# Design review of a minibinder against BioC

The binder covered a mostly helical surface of aromatic, aliphatic and charged residues on the clostridial malonyl-CoA O-methyltransferase BioC.

Target sequence: MNRHPGGEEQTIHLLKRIELKKGMKALDLGAGEGETVRIMKAFGLNVQGVDLAPRSSEVQRGDFLDLQYAADSMDLCISQCAFFVSRDQKKAVSECWRVLKKGGFLLLSDLDPGNLLEIVKETGFTILCQEDQTALWREYYLDAIWNDSFCCEDHKLLQKEYKGRKIGYIMIVGRKE

Starting binder: MSDELFKEIVDAYVSGDRKRLLELAIQLMREEGFPEENIKELEAAFAQGASVTRKYRELKEAQ

A model of the two together, with the target as the first chain:
């Protein structure tokens, strides 16, 4: 069962949008059970996972809306299907900007209420690439229905956040110039 | 899949409209290229009271 749209394959796709160098300092924001942390370690990255409710010893408890890292300290921030549910995508992206060094990268995929790309641009990131992944998200969401693992409470929260608007999902790669 | 089909499937599931969910699952199966034999299997199972979601999953996994 995938923990985000496209699973491990999409995590690798996202990571490969930039040239990874061994020893890069990285944050996985919304790391959960640490699956992405382990993948990034296999690529040779110096990675820390952050989650409000960590489910692995490889993940630090923390809030990506108020990161406990110094400004200009990280080479890379990655987050997958996590910022929207925090209800403050702008603050989450702003914290990524703050902790990233000049030349650092934001690798983001998330639910898009229609303004996520604008948020990333207005924060200051140069957009290196973007992909509409709404179809991938639809498959991910319906998998919960077909596997009888659908959470009606999560659905109600999503509907509330969208306020009847069309649900999108987008991949964004940004650079702090 | 289209945004319309996606929304209809979710709405039918959440509302408990089993017949509508069957119709939408059949539509999805045809779009996915399932043979008509599999579609008839789903219809027969539904007529016997089986869960649309469980039977659809079984047919998809057997592909």
């Amino acid at each position: 069962m995938n923990r985000h749209p496209g699973g491990e394959e999409q995590t690798i796709h996202l990571l490969k949008r930039i040239e990874l160098k061994k020893g890069m300092k990285a944050l996985d924001l919304g790391a959960g059970e640490g699956e992405t942390v382990r993948i990034m370690k296999a690529f040779g990255l110096n990675v820390q996972g952050v989650d409000l409710a960590p489910r692995s010893s490889e993940v630090q408890r923390g809030d990506f809306l108020d990161l406990q890292y110094a400004a200009d300290s990280m080479d890379l921030c990655i987050s997958q299907c996590a910022f929207f549910v925090s209800r403050d995508q702008k603050k989450a992206v702003s914290e990524c900007w703050r902790v990233l060094k000049k030349g650092g990268f934001l690798l983001l995929s998330d639910l898009d209420p229609g303004n996520l790309l604008e948020i990333v641009k207005e924060t200051g990131f140069t957009i290196l690439c973007q992909e509409d992944q709404t179809a991938l998200w639809r498959e991910y969401y319906l998998d919960a229905i077909w596997n009888d693992s659908f959470c009606c409470e999560d659905h109600k929260l999503l509907q509330k956040e969208y306020k009847g608007r069309k649900i999108g999902y987008i991949m964004i790669v940004g650079r702090k110039e | 899949m289209s945004d319309e089909l996606f929304k209809e499937i979710v709405d039918a599931y959440v509302s408990g409209d089993r017949k509508r969910l069957l119709e939408l699952a059949i539509q999805l199966m045809r779009e996915e290229g399932f043979p008509e034999e599999n579609i008839k299997e789903l219809e027969a199972a539904f007529a016997q009271g089986a869960s649309v979601t469980r039977k659809y999953r079984e047919l998809k996994e057997a592909q």

All structures and outcomes here were predicted, not measured. Each variant was compared with its parent, the best design up to that point. Residues numbered up to 63 are the binder's, and higher numbers are the target's.

## 1. Ala44Lys and Thr53Tyr

Ala44, in helix 3, had no consistent target contact, while Thr53, in helix 4, lay against Ile145 and Trp146 and hydrogen-bonded to Asp148. The variant ranked far worse and could not be placed reliably. Tyrosine may have been too bulky there, though its effect was not isolated.

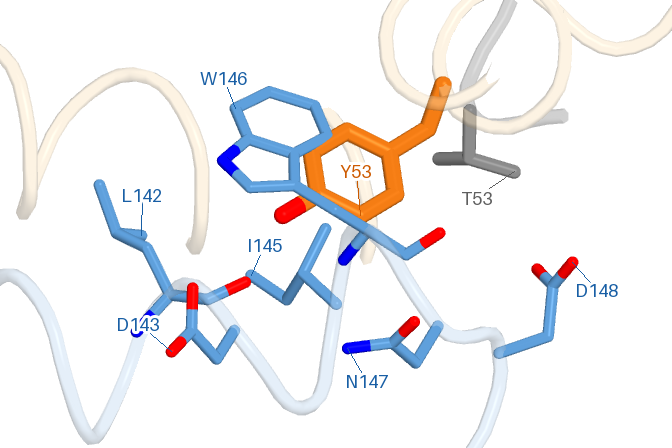
Thr53Tyr overlaid on the parent's pose near Ile145, Trp146 and Asp148, with the old side chain gray, the new one orange and target residues blue. Throughout, dashed lines are the polar contacts of just the one model drawn; only those that persist from model to model count as bonds in the text.

## 2. Lys7Trp and Val10Pro

In helix 1, Lys7 had no steady partner and Val10 touched the target's Tyr141 and His155. This pair ranked better and became the parent. Trp7 spread across His155, Leu158, Gln159, Tyr162 and Lys163, while Pro10 nestled among Leu142, Ile145, Phe150 and His155. Binder Asp11 gained a salt bridge to Lys163. The rings probably buried more nonpolar surface.

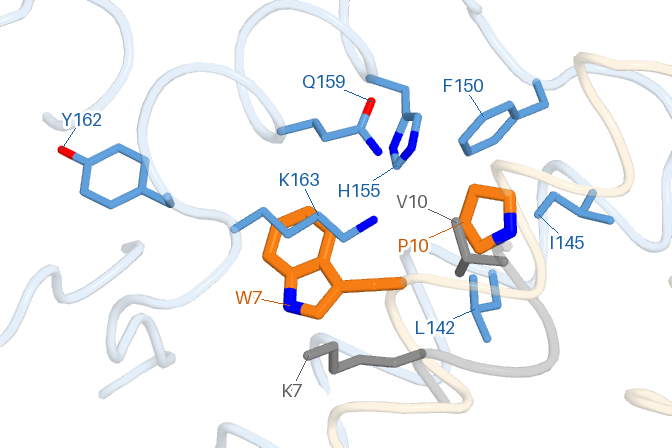
Val10Pro and Lys7Trp with target Leu142, Phe150, His155 and Tyr162.

## 3. Trp7Asn and Pro10Val

Trp7 had covered the target from His155 to Lys163, and Pro10 had sat by Leu142 and Phe150. The calculation disfavored their replacement. Asn7 made no lasting contact, and Val10 met Tyr141, Ile145 and His155. With valine restored, a small polar residue apparently could not supply the packing that tryptophan had.

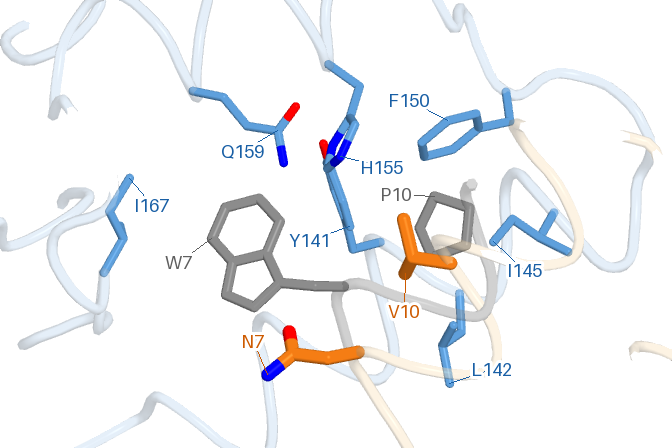
Pro10Val and Trp7Asn with target Tyr141, Ile145, His155 and Gln159.

## 4. Phe6Tyr and Pro10Leu

Phe6, in helix 1, had rested on Trp137, Arg138, Tyr141 and Leu142, next to Pro10's site at Ile145. Predicted binding was far weaker, and no dependable pose emerged. The added hydroxyl, the larger leucine or both may have crowded a close fit.

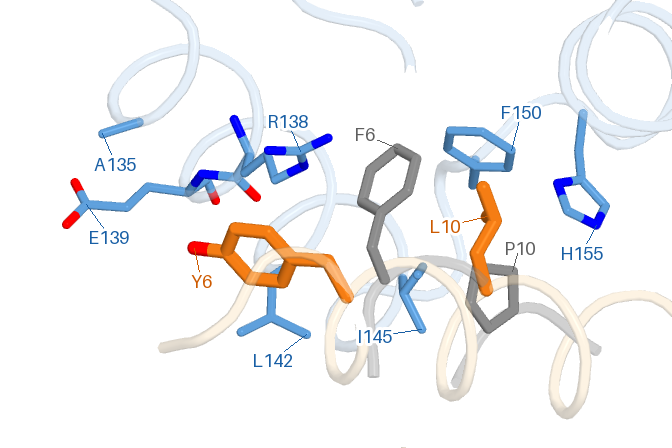
Phe6Tyr and Pro10Leu with target Arg138, Leu142, Ile145 and Phe150.

## 5. Ala25Ser and Thr53Pro

Ala25, in helix 2, lacked a regular partner, whereas Thr53 contacted Ile145, Trp146 and Asp148. The variant was favored by the calculation, and both mutations were carried forward. Pro53 kept the nonpolar contacts without the Asp148 hydrogen bond, Ser25 grazed Trp146, and binder Lys60 gained a salt bridge to Asp143. Proline may have steadied the beginning of helix 4, but neither mutation was tried alone.

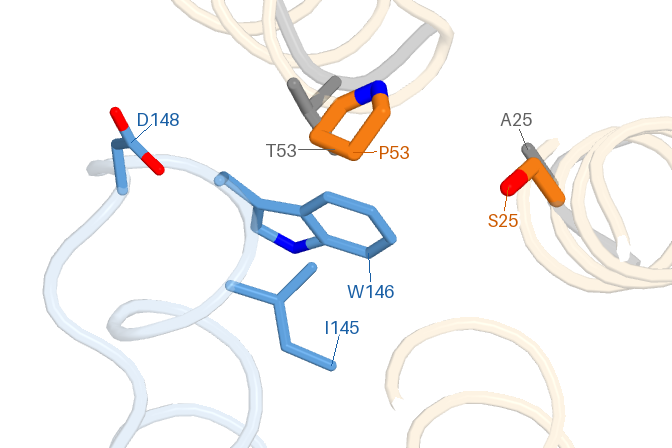
Thr53Pro and Ala25Ser with target Ile145, Trp146 and Asp148.

## 6. Asp11Gly and Arg57Ile

Asp11, in helix 1, had hydrogen-bonded to His155 and Gln159 and paired with Lys163; Arg57, in helix 4, had touched Trp146 and hydrogen-bonded to Asn147. The result ranked far worse. Gly11 only brushed His155, and Ile57 retained just Trp146. Lost polar bonds were a likely cause, and glycine may also have loosened the helix.

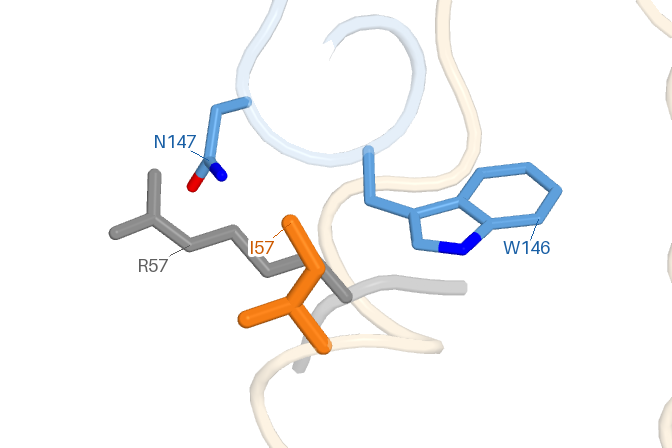
Arg57Ile with target Trp146 and Asn147.

## 7. Phe6Gln and Tyr13Leu

Phe6 had leaned on Trp137, Arg138 and Tyr141. Farther along helix 1, Tyr13 had contacted Ile145 and Phe150 and hydrogen-bonded to Asp148. The calculation strongly disfavored this variant and found no convincing placement. Removing both aromatic rings probably cost too much packing.

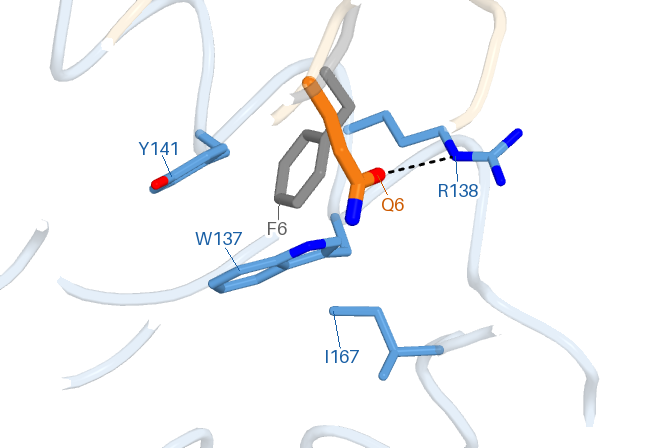
Phe6Gln with target Trp137, Arg138 and Tyr141.

## 8. Ser2Trp and Val14Ile

Ser2, in the N-terminal loop, had skimmed Arg138, and Val14, in helix 1, had touched Phe150 and Cys152. The variant ranked worse. Trp2 reached Arg138 and Tyr141, and Ile14 traded Phe150 for His155, but the binder shifted and its Met1 lost hold of Arg138 and Leu142. The new packing seemingly did not repay that displacement.

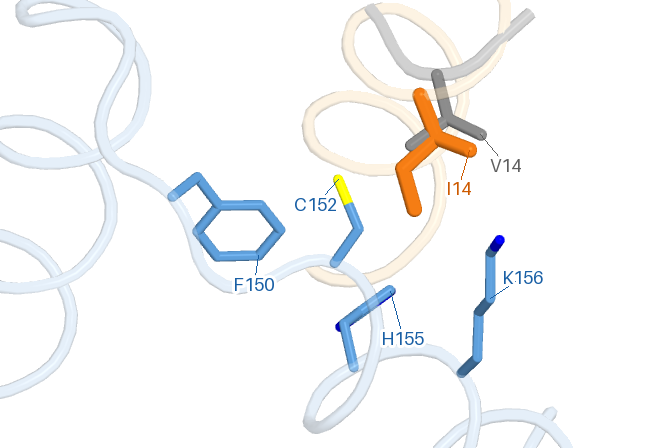
Val14Ile with target Phe150, Cys152 and His155.

## 9. Asp11Leu and Val14Asp

Asp11 had bonded to His155, Gln159 and Lys163, while Val14 had faced Phe150 and Cys152. This variant was predicted to bind much more weakly. Leu11 merely rested on Gln159, and Asp14 scarcely reached Cys152. In effect, a carboxylate moved from polar partners to a nonpolar patch, probably a poor match at both sites.

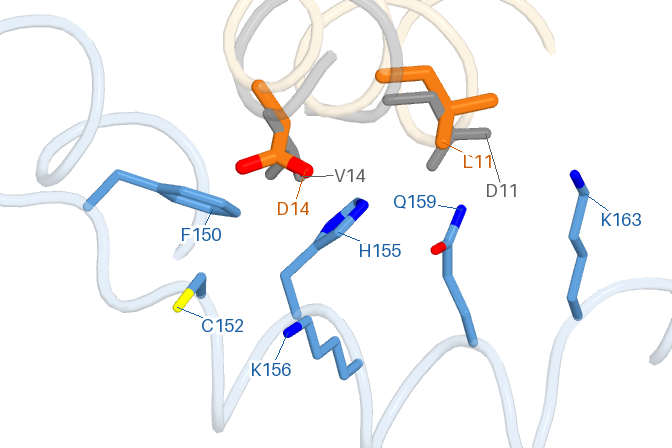
Asp11Leu and Val14Asp with target Phe150, Cys152, Gln159 and Lys163.

## 10. Asp11Leu and Tyr56Phe

Asp11 had the same polar partners, and Tyr56, in helix 4, lay against Trp146. The pair ranked far worse. Phe56 preserved the Trp146 contact, whereas Leu11 touched Gln159 without hydrogen bonds or a salt bridge. That pointed to the aspartate as the costlier loss, although the tyrosine hydroxyl could also have mattered.

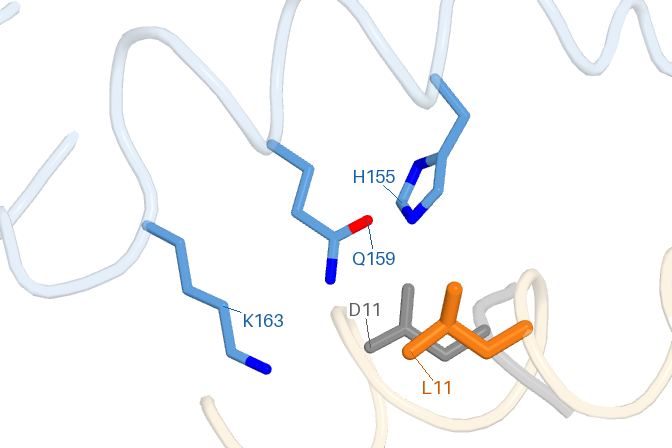
Asp11Leu with target His155, Gln159 and Lys163.

## 11. Met1His and Phe6Trp

The terminal Met1 had touched Arg138 and Leu142, with a backbone hydrogen bond to the arginine; Phe6 had met Trp137, Arg138 and Tyr141. The ranking was essentially unchanged, so the parent stayed. In a shifted pose, His1 disengaged, Trp6 contacted Arg138, Tyr141 and Leu142, and Trp7 lost Gln159 and Tyr162. Gains, including a backbone hydrogen bond between Trp6 and Tyr141, may have offset the losses.

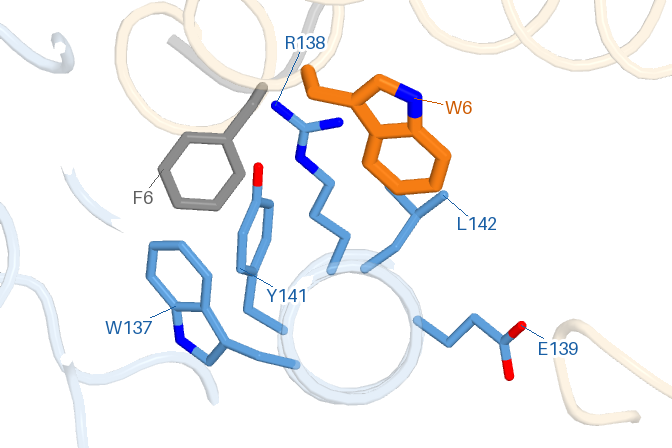
Phe6Trp with target Trp137, Arg138, Tyr141 and Leu142.

## 12. Val14Phe and Tyr56Val

Val14 had adjoined Phe150 and Cys152, and Tyr56 had flanked Trp146. These mutations were heavily disfavored. Phe14 kept only Cys152, Val56 still reached Trp146, and binder Lys60 lost its salt bridges to Glu139 and Asp143. Position 14 may have been overfilled, or position 56 underfilled.

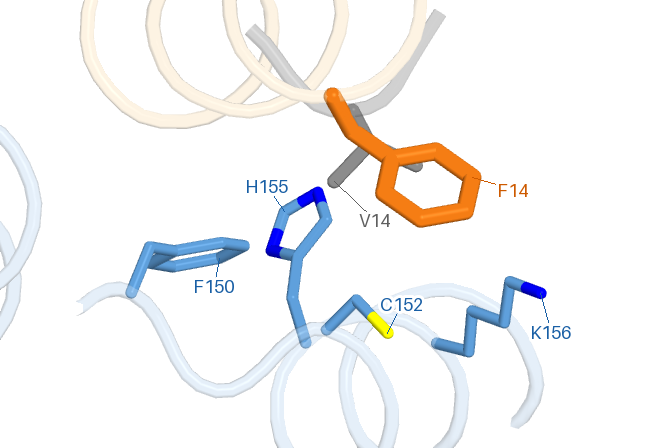
Val14Phe with target Phe150, Cys152 and His155.

## 13. Trp7Asn and Pro10Val

The mutations of variant 3 recurred in the newer parent, where Trp7 still spanned His155 to Lys163 and Pro10 met Leu142, Ile145, Phe150 and His155. This time they ranked far worse. Asn7 hardly reached Tyr162, Val10 touched only Tyr141 and His155, and Asp11 lost its hydrogen bonds. The rings may therefore have helped position their neighbor.

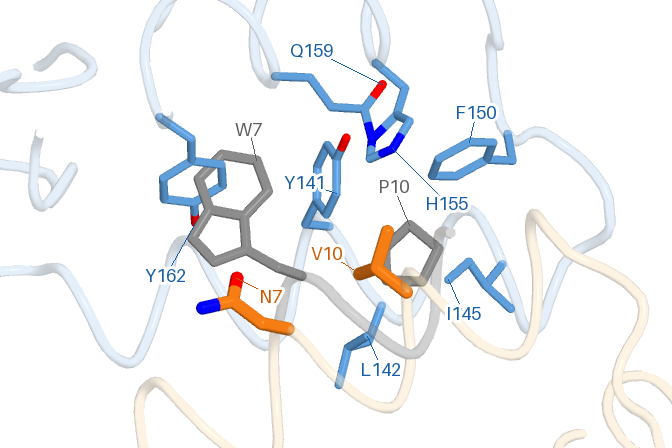
Pro10Val and Trp7Asn with target Tyr141, Phe150, His155 and Tyr162.

## 14. Trp7Asn and Pro53Ser

Trp7 had lain along the His155 to Lys163 stretch, and Pro53 against Ile145 and Trp146. Much weaker binding was predicted. Ser53 kept its neighbors and added a hydrogen bond to Asp148, but Asn7 had no stable contact and Asp11 lost its salt bridge. Removing tryptophan was the likelier cause.

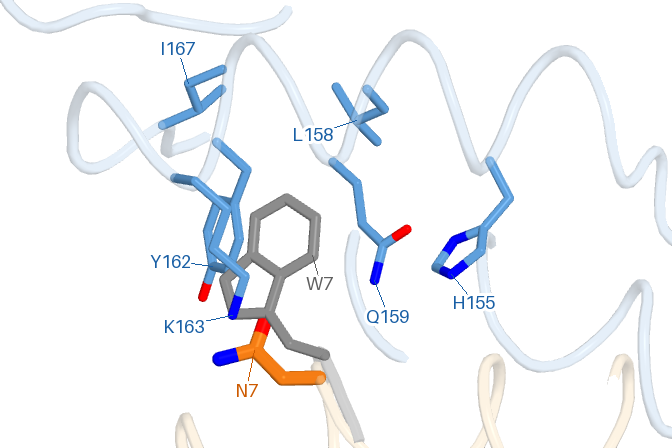
Trp7Asn with target His155, Leu158, Gln159, Tyr162 and Lys163.

## 15. Met29Ala and Asn38Ser

Neither Met29, in helix 2, nor Asn38, in helix 3, had persistently touched the target. The variant ranked better and became the parent. Both new residues also stayed off the interface, while Pro10 picked up Tyr141. The contacts did not clearly explain the gain.

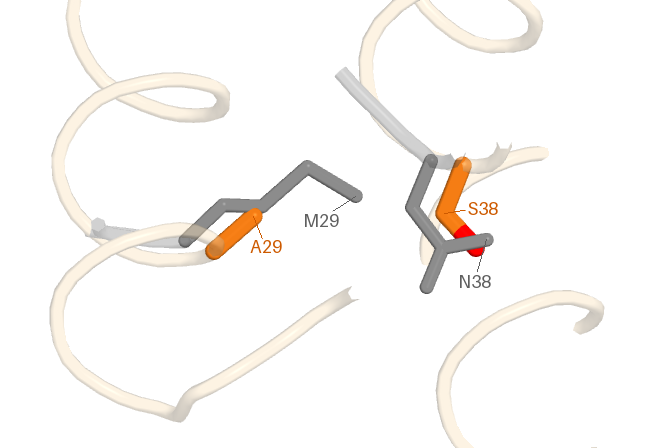
Met29Ala and Asn38Ser, with no target residue near enough to draw.

## 16. Ile9Ser and Tyr13Ile

In helix 1, Ile9 had contacted Leu142, and Tyr13 had covered Ile145 and Phe150. The variant ranked far worse, with no trustworthy binding pose. Shrinking both side chains probably eroded the helix's nonpolar face, echoing variant 7, which also lacked Tyr13.

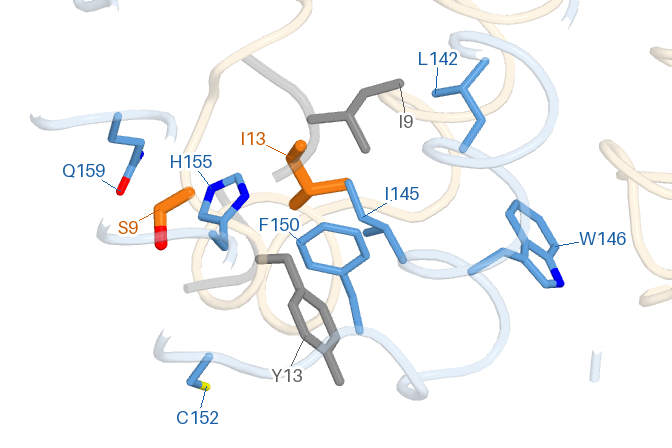
Tyr13Ile and Ile9Ser with target Leu142, Ile145 and Phe150.

## 17. Phe6Val and Arg57Pro

Phe6 had engaged Trp137, Arg138 and Tyr141, and Arg57 had held Trp146 and Asn147. The calculation disfavored the pair by a wide margin. Val6 no longer reached Tyr141, Pro57 left the interface, and Trp7 lost Tyr162 and Lys163. Reduced packing and a proline within helix 4 could each have contributed.

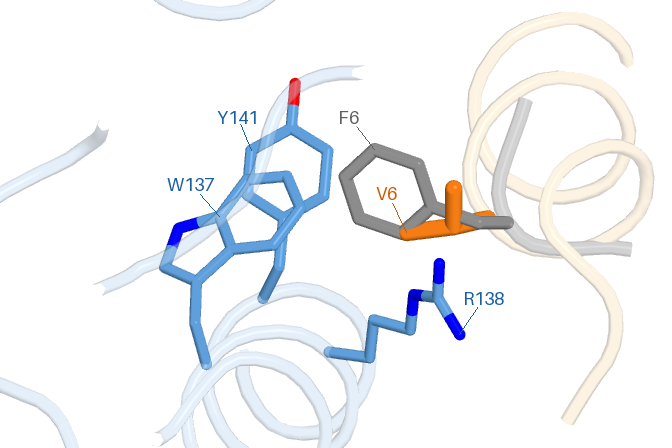
Phe6Val with target Trp137, Arg138 and Tyr141.

## The resulting design and the target's preferences

Variant 15 was the best overall and ranked far better than the start, with a confidently predicted interface. It carried Lys7Trp, Val10Pro, Ala25Ser, Met29Ala, Asn38Ser and Thr53Pro.

Final binder: MSDELFWEIPDAYVSGDRKRLLELSIQLAREEGFPEESIKELEAAFAQGASVPRKYRELKEAQ

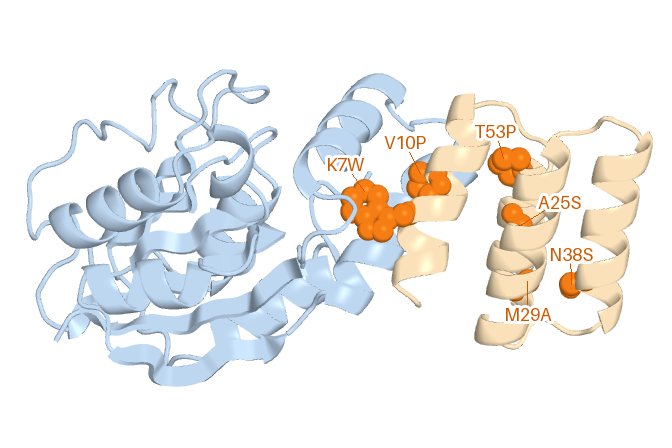
The final complex, with the target pale blue, the binder pale orange and side chains that differ from the start as orange spheres.

Because mutations came in pairs, preferences at single positions remained inferences. The predictions favored a ring-rich face on helix 1: phenylalanine at 6 beside Tyr141 (tryptophan was tolerated), tryptophan at 7 along His155 to Lys163, and compact proline at 10 with tyrosine at 13 over Ile145 and Phe150. They also favored nonpolar Ile9 and Val14, and aspartate at 11 to engage His155, Gln159 and Lys163. On helix 4, the preferred arrangement placed Pro53, Tyr56 and Arg57 around the target's Trp146, with Lys60 facing Glu139 and Asp143.

The calculation disfavored variants that stripped the aromatic rings from 6, 7, 13 or 56, removed Asp11 or Arg57, added bulk at 10, 14 or 53, or put a negative charge at 14.